Student: The target is an acyl carrier protein from Bacteroidota: MTERIIAFIRQNLLVGQDEAPIPPDEDLLGSGLVDSIGMMQLIAHLESEYGLKVPPEDLTIENFMTPEAISRYLKARGVQANTAPAPKSPNAP
The starting antibody Fv, numbered sequentially along each chain, is: VH: EVQLVESGGGLVQPGGSLRLSCAASGFTSKRYVMHWVRQAPGKGLEWVGAIRMYDGITNYADSVKGRFTISADTSKNTAYLQMNSLRAEDTAVYYCARLHRTEDGKYRLYWGQGTLVTVSS VL: DIQMTQSPSSLSASVGDRVTITCRASQVVLNVLAWYQQKPGKAPKLLIYAASSLQSGVPSRFSGSGSGTDFTLTISSLQPEDFATYYCQQAASTPWTFGQGTKVEIK

Co-folded model of the target and the binder:
């Protein structure tokens, strides 16, 4: 789960051409790797991917500051590790 | 101990130039953004711009675009604010600031003490 | 850009009063929200960070609450040293944006 979150950030949200690894405990906002718009895009992605709604009281730095924190939040909301919601079967219409 | 220290403020004539410095010490992270914020006398706080210290990506408030340039010397953990074509409305105390993750996992703002820039004939 | 709107712009209060200042963001933000106290001729002093976390050395009569777009600073029992201007600020996005300030005056 953490690795999938890091992959999404790297592929979709990074500012610039930074090729350095993103450790699981990277301070996403403080480092400048992701801004608030990018963080809200990440949250919208997670809501769509896992079929959940992040209530305003959960929009906290403790929940979203690092890839690890995001993974812990999703697990606390009942998302299984290494599971994307509703992956299509190879033969699905 | 963590510190941000601004320097380089002073009196300058309209149309003149001035360079401010912000030296950071005691922080452990090398990936961070340094921000400049100013406050004109009797006015509120205004964000001026920022630099991503490790690769130099910058962003500026519309009020200063084209006149101010932010740069960094990462070996000294120092950011610079080069102010050109100064106007009376640029008179303010200039602060540098950064976000930092504390040991308890909280996301906290750190500020310098400020340096005064006066633009006057 | 995220606008931060404070209410009220000023208020008059007596020592011992409960004071509430609100700050509304123009869009949903993470709780990277701070409250500052500023007295004339002084630098702003951080009171609250992360919307509800009390800065070290700040009296416990100060508290912050709220999430999403609506945030509140509360002073439970106003003291003589609390007459000042208060600012909210979001630091979740550049440009960082500040409320216009709330001046708290003695009645």
């Amino acid at each position: 789960m953490t690795e999938r979150i890091i992959a999404f950030i790297r592929q979709n949200l990074l500012v610039g051409q930074d090729e350095a690894p993103i450790p699981p405990d990277e301070d996403l906002l403080g480092s400048g790797l992701v801004d608030s718009i990018g963080m809200m895009q990440l949250i919208a992605h997670l809501e769509s991917e896992y079929g959940l709604k992040v209530p305003p009281e959960d929009l906290t730095i403790e929940n979203f500051m690092t890839p690890e924190a995001i993974s812990r939040y999703l697990k606390a909301r009942g998302v299984q590790a290494n599971t994307a919601p509703a992956p299509k079967s190879p033969n699905a219409p | 101990e963590v510190q941000l220290v601004e320097s380089g403020g002073g009196l300058v004539q309209p149309g003149g130039s001035l360079r401010l410095s912000c030296a950071a010490s005691g922080f452990t992270s090398k990936r961070y953004v340094m921000h400049w914020v100013r406050q004109a006398p009797g006015k509120g706080l205004e964000w001026v711009g920022a630099i991503r210290m490790y690769d130099g990506i910058t962003n500026y408030a519309d009020s200063v675009k084209g006149r101010f340039t932010i740069s960094a010397d990462t070996s000294k953990n120092t950011a610079y604010l080069q102010m050109n074509s100064l106007r009376a409305e640029d008179t303010a105390v200039y602060y540098c600031a950064r976000l930092h993750r504390t040991e308890d996992g909280k996301y906290r703002l750190y500020w310098g003490q400020g340096t005064l820039v006066t633009v006057s004939s | 850009d995220i606008q931060m709107t404070q209410s009220p712009s000023s208020l008059s209060a007596s020592v011992g009063d409960r004071v509430t200042i609100t700050c509304r963001a123009s869009q949903v933000v993470l709780n990277v929200l701070a409250w500052y106290q500023q007295k004339p001729g002084k630098a702003p002093k951080l009171l609250i960070y992360a919307a509800s976390s009390l800065q070290s050395g700040v009296p416990s009569r100060f508290s912050g609450s709220g999430s999403g777009t609506d945030f509140t600073l509360t002073i439970s029992s106003l003291q003589p040293e609390d007459f000042a201007t208060y600012y909210c600020q979001q630091a979740a996005s550049t440009p960082w944006t500040f409320g216009q300030g709330t001046k708290v005056e003695i009645k």

Tutor: All structures here are computer models, and the binding outcomes are predicted from them rather than measured.

Student: What does light-chain L30F do? The leucine, in CDR-L1, rests against target M39 and L59.

Tutor: It is predicted to boost binding and becomes the template. Phenylalanine keeps those partners and adds target S36, M40, I43 and T60, while nearby light-chain V28 reaches target M40. The larger ring probably covers this mostly hydrophobic patch more fully.

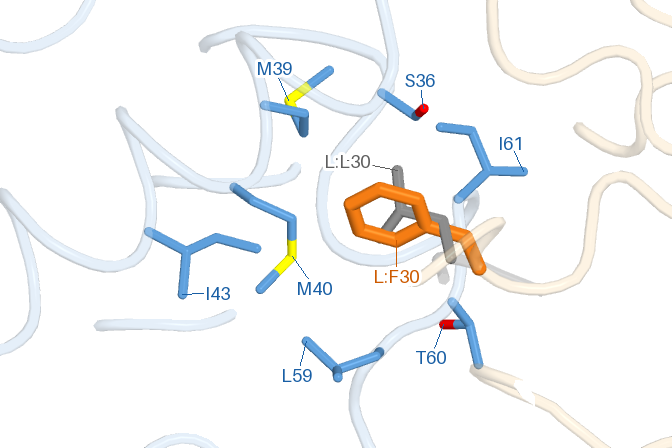
Light-chain L30F near target M39, M40, I43 and L59, with the old side chain gray, the new one orange and target residues blue. Here and below, any dashes link polar atoms that lie close in one sampled model; the discussion ignores those that don't recur across predictions.

Student: What about light-chain F30V, putting a small, branched side chain on that same patch?

Tutor: The calculation disfavors it. Valine touches target M39, T60 and I61 and has a backbone hydrogen bond with S36, but loses M40, I43 and L59. It seems too short to span the patch, so phenylalanine stays.

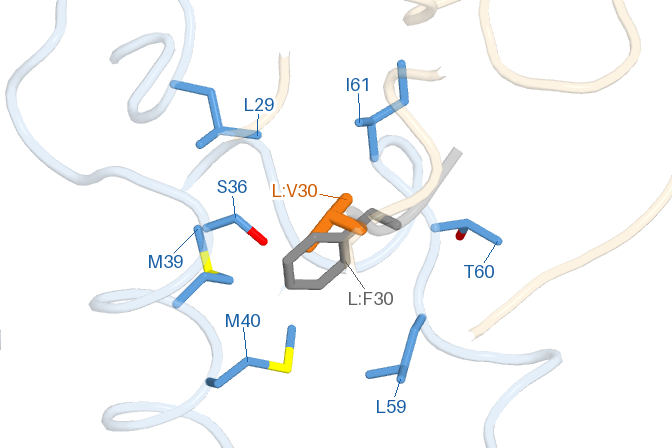
Light-chain F30V with target S36, M39, M40 and L59.

Student: Heavy-chain Y32, in CDR-H1, only grazes target G30 and S31. How does Y32N fare?

Tutor: Predicted binding is essentially unchanged, and the template stands. Asparagine skims the same residues, suggesting that the ring contributes little.

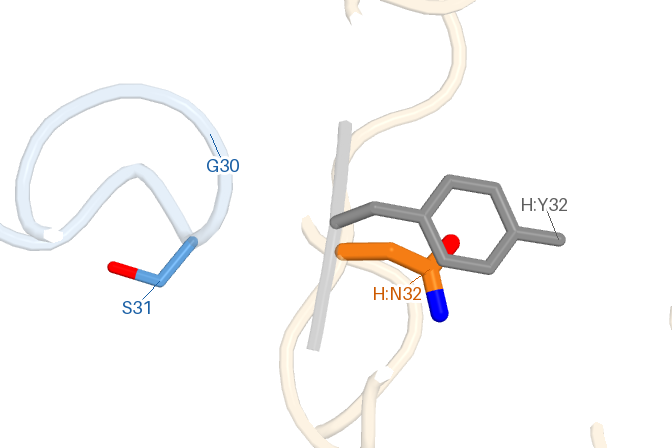
Heavy-chain Y32N beside target G30 and S31.

Student: Heavy-chain Y107, in CDR-H3, hydrogen-bonds to target D27 and the G30 backbone, and lies against L29 and I61. What happens with Y107P?

Tutor: The calculation rates it about level with the template, which keeps tyrosine. Proline retains only target I61, which light-chain F30 now touches too. The contacts don't explain why losing so much costs so little.

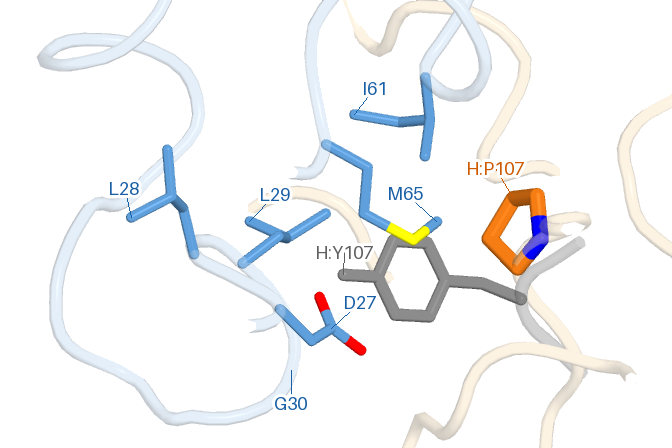
Heavy-chain Y107P with target D27, L29, G30 and I61.

Student: Light-chain F30 spans the patch around target M39, M40 and I43. What if F30Y adds a hydroxyl?

Tutor: That is predicted to diminish binding sharply. Tyrosine keeps target S36, M39 and L59 but loses M40, I43 and T60, and light-chain A92 loses a hydrogen bond to target S36. Burying a hydroxyl without a partner is costly, which may keep the ring from settling in.

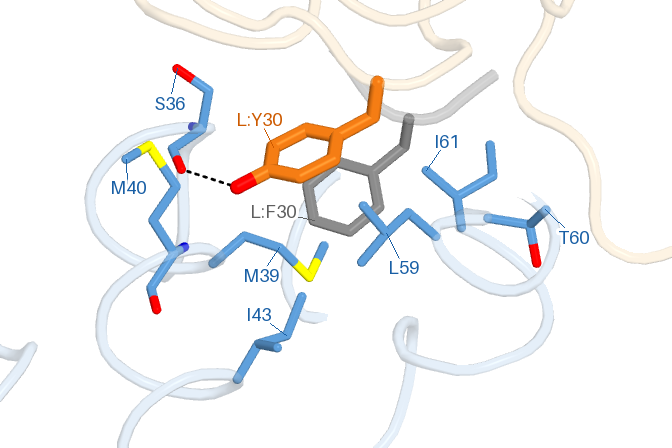
Light-chain F30Y with target M39, M40, I43 and L59.

Student: And heavy-chain Y107L, replacing the tyrosine that bonds to target D27 and G30?

Tutor: It makes little difference to predicted binding and is not adopted. Leucine contacts target I61 and M65 without those hydrogen bonds. Like proline, it suggests that the bonds are dispensable and modest nonpolar contact is enough.

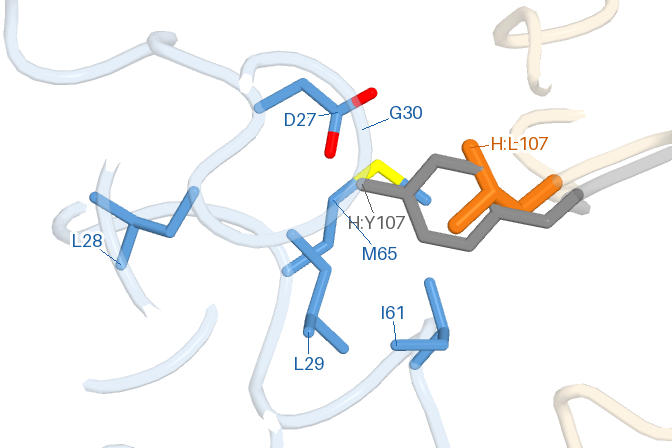
Heavy-chain Y107L near target D27, I61 and M65.

Student: In the template, light-chain N31 of CDR-L1 touches target T60 and hydrogen-bonds to E62 and the I61 backbone. What does N31L do?

Tutor: It is disfavored by the calculation. Leucine leans on target T60 and I61 without hydrogen bonding, and light-chain F30 loses target T60. A bulky nonpolar group may fit poorly at this partly polar edge and disturb its neighbor.

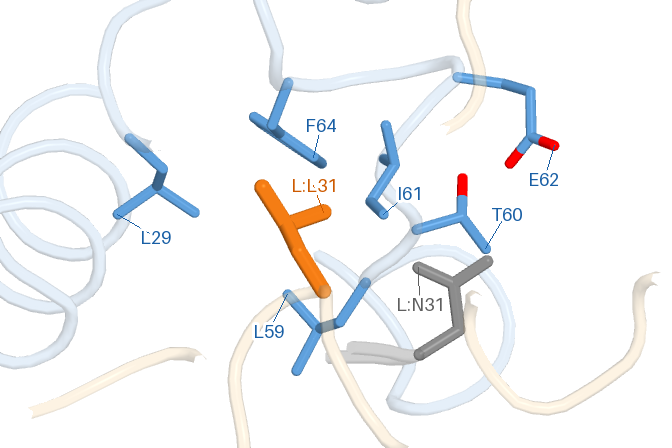
Light-chain N31L with target T60, I61 and E62.

Student: Heavy-chain R31, in CDR-H1, forms salt bridges with target D18 and E26 and touches S31. How about R31Y?

Tutor: This edit is predicted to diminish binding. Tyrosine merely brushes target G30 and S31, and the salt bridges disappear. A neutral ring presumably cannot replace a positive charge between acidic side chains.

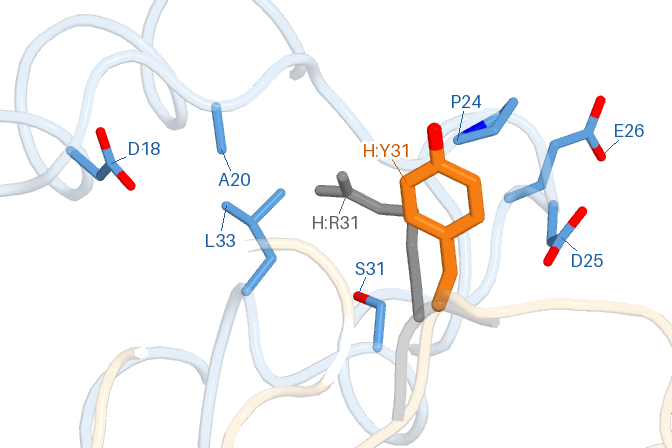
Heavy-chain R31Y near target D18, E26 and S31.

Student: What if heavy-chain R31I puts an aliphatic side chain in place of that salt-bridging arginine?

Tutor: The calculation disfavors this too, so arginine stays. Isoleucine keeps contact with target S31 but offers D18 and E26 no charge. Both replacements point to charge pairing as this position's likely contribution.

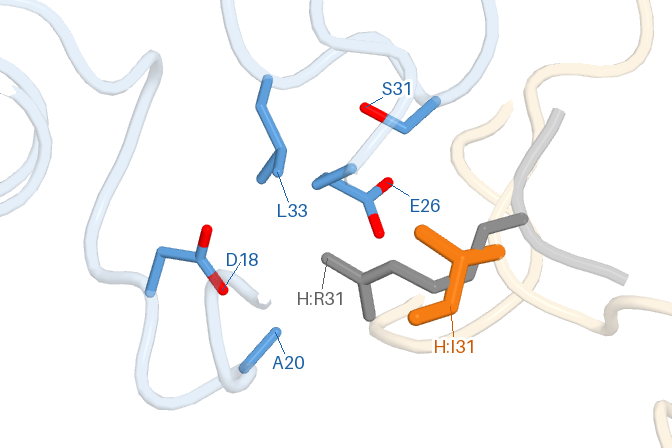
Heavy-chain R31I with target D18, E26 and S31.

Student: Heavy-chain I57, in CDR-H2, makes glancing contact with target V15 and G16. What comes of I57T?

Tutor: There is no appreciable predicted change, and the template stays. Threonine just skims target G16. This position is probably too peripheral for the added polarity to matter.

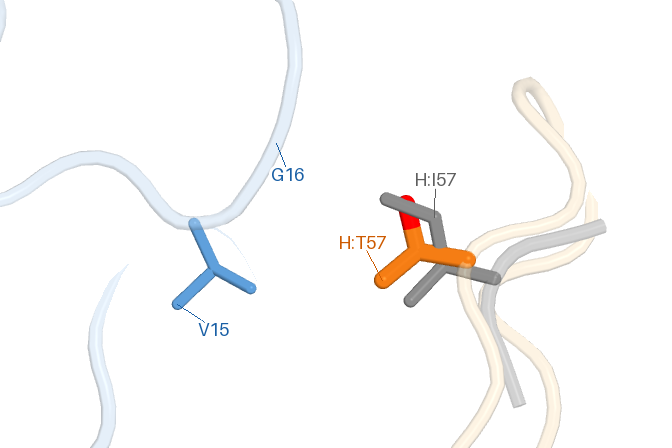
Heavy-chain I57T beside target V15 and G16.

Student: Light-chain V32, in CDR-L1, nestles against target L29 and I61. What does V32Y do?

Tutor: It is strongly disfavored by the calculation. Tyrosine touches the same residues, but heavy-chain L99 shifts from target L29 to G30, and heavy-chain Y107 loses target D27. Since that D27 bond seemed dispensable earlier, the likelier cause is a ring too large for the space, crowding the interface.

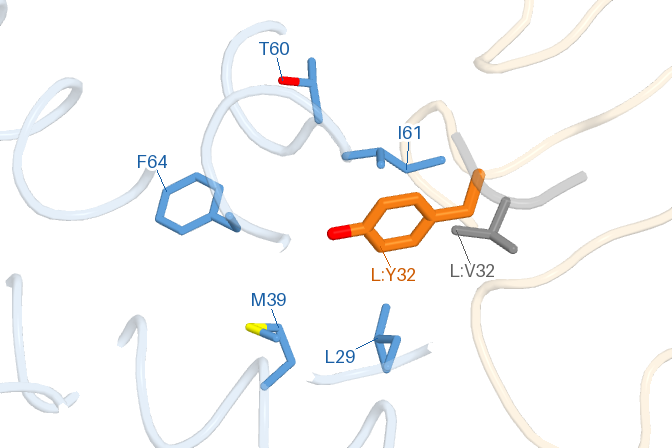
Light-chain V32Y with target L29, M39 and I61.

Student: What about light-chain N31I, replacing the asparagine that bonds to target I61 and E62?

Tutor: It is predicted to diminish binding. Isoleucine contacts target L59, T60 and I61, while light-chain F30 loses target L59 and T60, and hydrogen bonds around target S36 rearrange. As with leucine, nonpolar bulk seems to intrude on the neighboring ring.

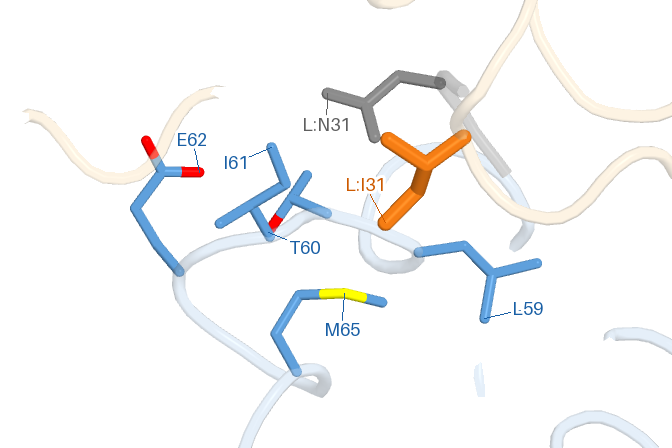
Light-chain N31I near target L59, T60, I61 and E62.

Student: And light-chain N31A, which trims that hydrogen-bonding side chain to a methyl group?

Tutor: Predicted binding stays about the same, and asparagine remains in the template. Alanine makes no lasting contact with the target. Lost hydrogen bonds alone are therefore unlikely to explain the leucine and isoleucine results; their nonpolar bulk fits all three outcomes better.

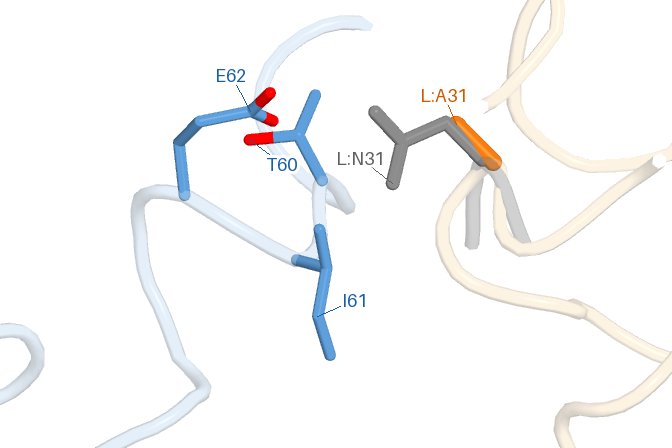
Light-chain N31A with target T60, I61 and E62.

Student: How does heavy-chain Y32Q fare, given the tyrosine's faint contact with target G30 and S31?

Tutor: The calculation is indifferent, so it is not carried forward. Glutamine has no consistent target contact. Heavy-chain Y54 trades its hydrogen bond to target D18 for one to the target S31 backbone, as it does with Y32N, apparently at no net cost.

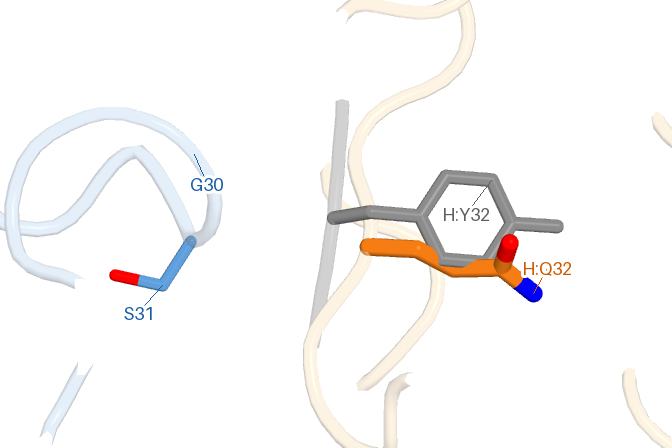
Heavy-chain Y32Q beside target G30 and S31.

Student: Heavy-chain G105, in CDR-H3, lies just within reach of target I61, E62 and M65. What does G105S do?

Tutor: It leaves predicted binding much as it was, and glycine stays. Serine meets target M65, while heavy-chain L99 loses target L29. There seems to be room for a small side chain, but little to gain.

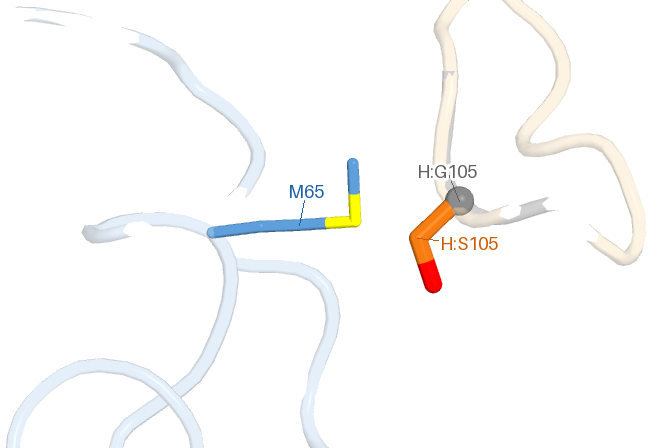
Heavy-chain G105S next to target M65.

Student: In the template, heavy-chain V33 of CDR-H1 only lightly touches target G30, S31 and G32. What about V33R?

Tutor: The calculation favors it, making this the new template. Arginine lies against target G32 and hydrogen-bonds to its backbone, and light-chain I2 and Q27 gain contact with target I37. The long side chain probably reaches backbone left exposed by the glycine. Positive charge may also suit this acidic target, though the arginine forms no salt bridge.

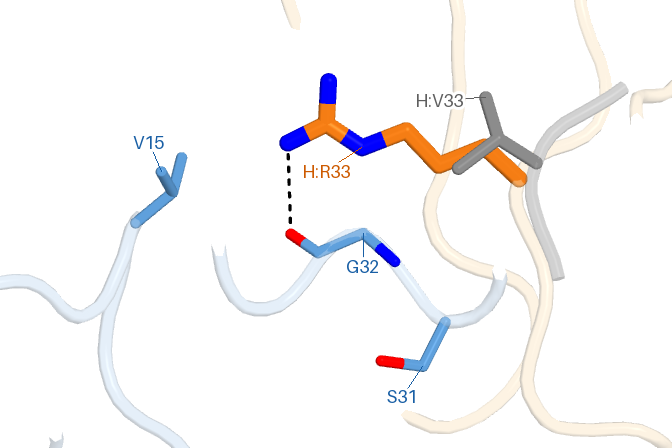
Heavy-chain V33R with target V15, S31 and G32.

Student: Heavy-chain R101, in CDR-H3, has only marginal contact with target D27, I61, M65 and T66. What happens with R101Y?

Tutor: It is predicted to diminish binding greatly. Tyrosine presses against target D27, I61 and T66, but heavy-chain R33 loses its hydrogen bond to target G32, and the light-chain contacts with target I37 vanish. The ring may shift the whole binding pose, and removing positive charge near target D27 could add to the cost.

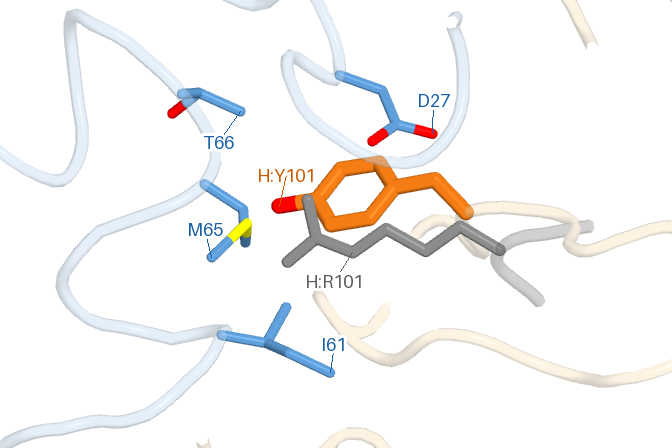
Heavy-chain R101Y near target D27, I61, M65 and T66.

Student: Which design is best overall?

Tutor: The one carrying light-chain L30F + heavy-chain V33R. The calculation strongly favors it over the start, although its modeled interface is only moderately confident. Its sequence is: VH: EVQLVESGGGLVQPGGSLRLSCAASGFTSKRYRMHWVRQAPGKGLEWVGAIRMYDGITNYADSVKGRFTISADTSKNTAYLQMNSLRAEDTAVYYCARLHRTEDGKYRLYWGQGTLVTVSS VL: DIQMTQSPSSLSASVGDRVTITCRASQVVFNVLAWYQQKPGKAPKLLIYAASSLQSGVPSRFSGSGSGTDFTLTISSLQPEDFATYYCQQAASTPWTFGQGTKVEIK

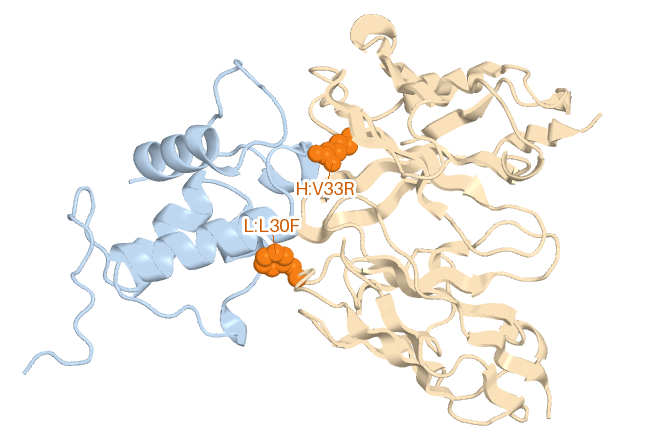
The whole final complex, with the target pale blue, the binder pale orange and side chains that differ from the start as orange spheres.

Student: So what does this target want from a binder?

Tutor: The predictions favor a nonpolar ring on the patch around target M39, M40, I43 and L59, supplied by light-chain F30. Smaller side chains do less well there, and a hydroxyl on the ring does far worse. Nearby, they favor a compact light-chain V32 against target L29, and asparagine or alanine at light-chain 31.

On the polar side they favor arginines: heavy-chain R31 pairing with target D18 and E26, heavy-chain R33 reaching the target G32 backbone, and heavy-chain R101 near target D27. Heavy-chain R52 and light-chain A92 also hydrogen-bond to the target, though no variant tests them. Heavy-chain positions 32, 57, 105 and 107 tolerate the replacements tried, without predicted gain.

The calculations argue against removing the charge at heavy-chain 31, against bulky aliphatic groups at light-chain 31, and especially against tyrosine at light-chain 30, light-chain 32 or heavy-chain 101.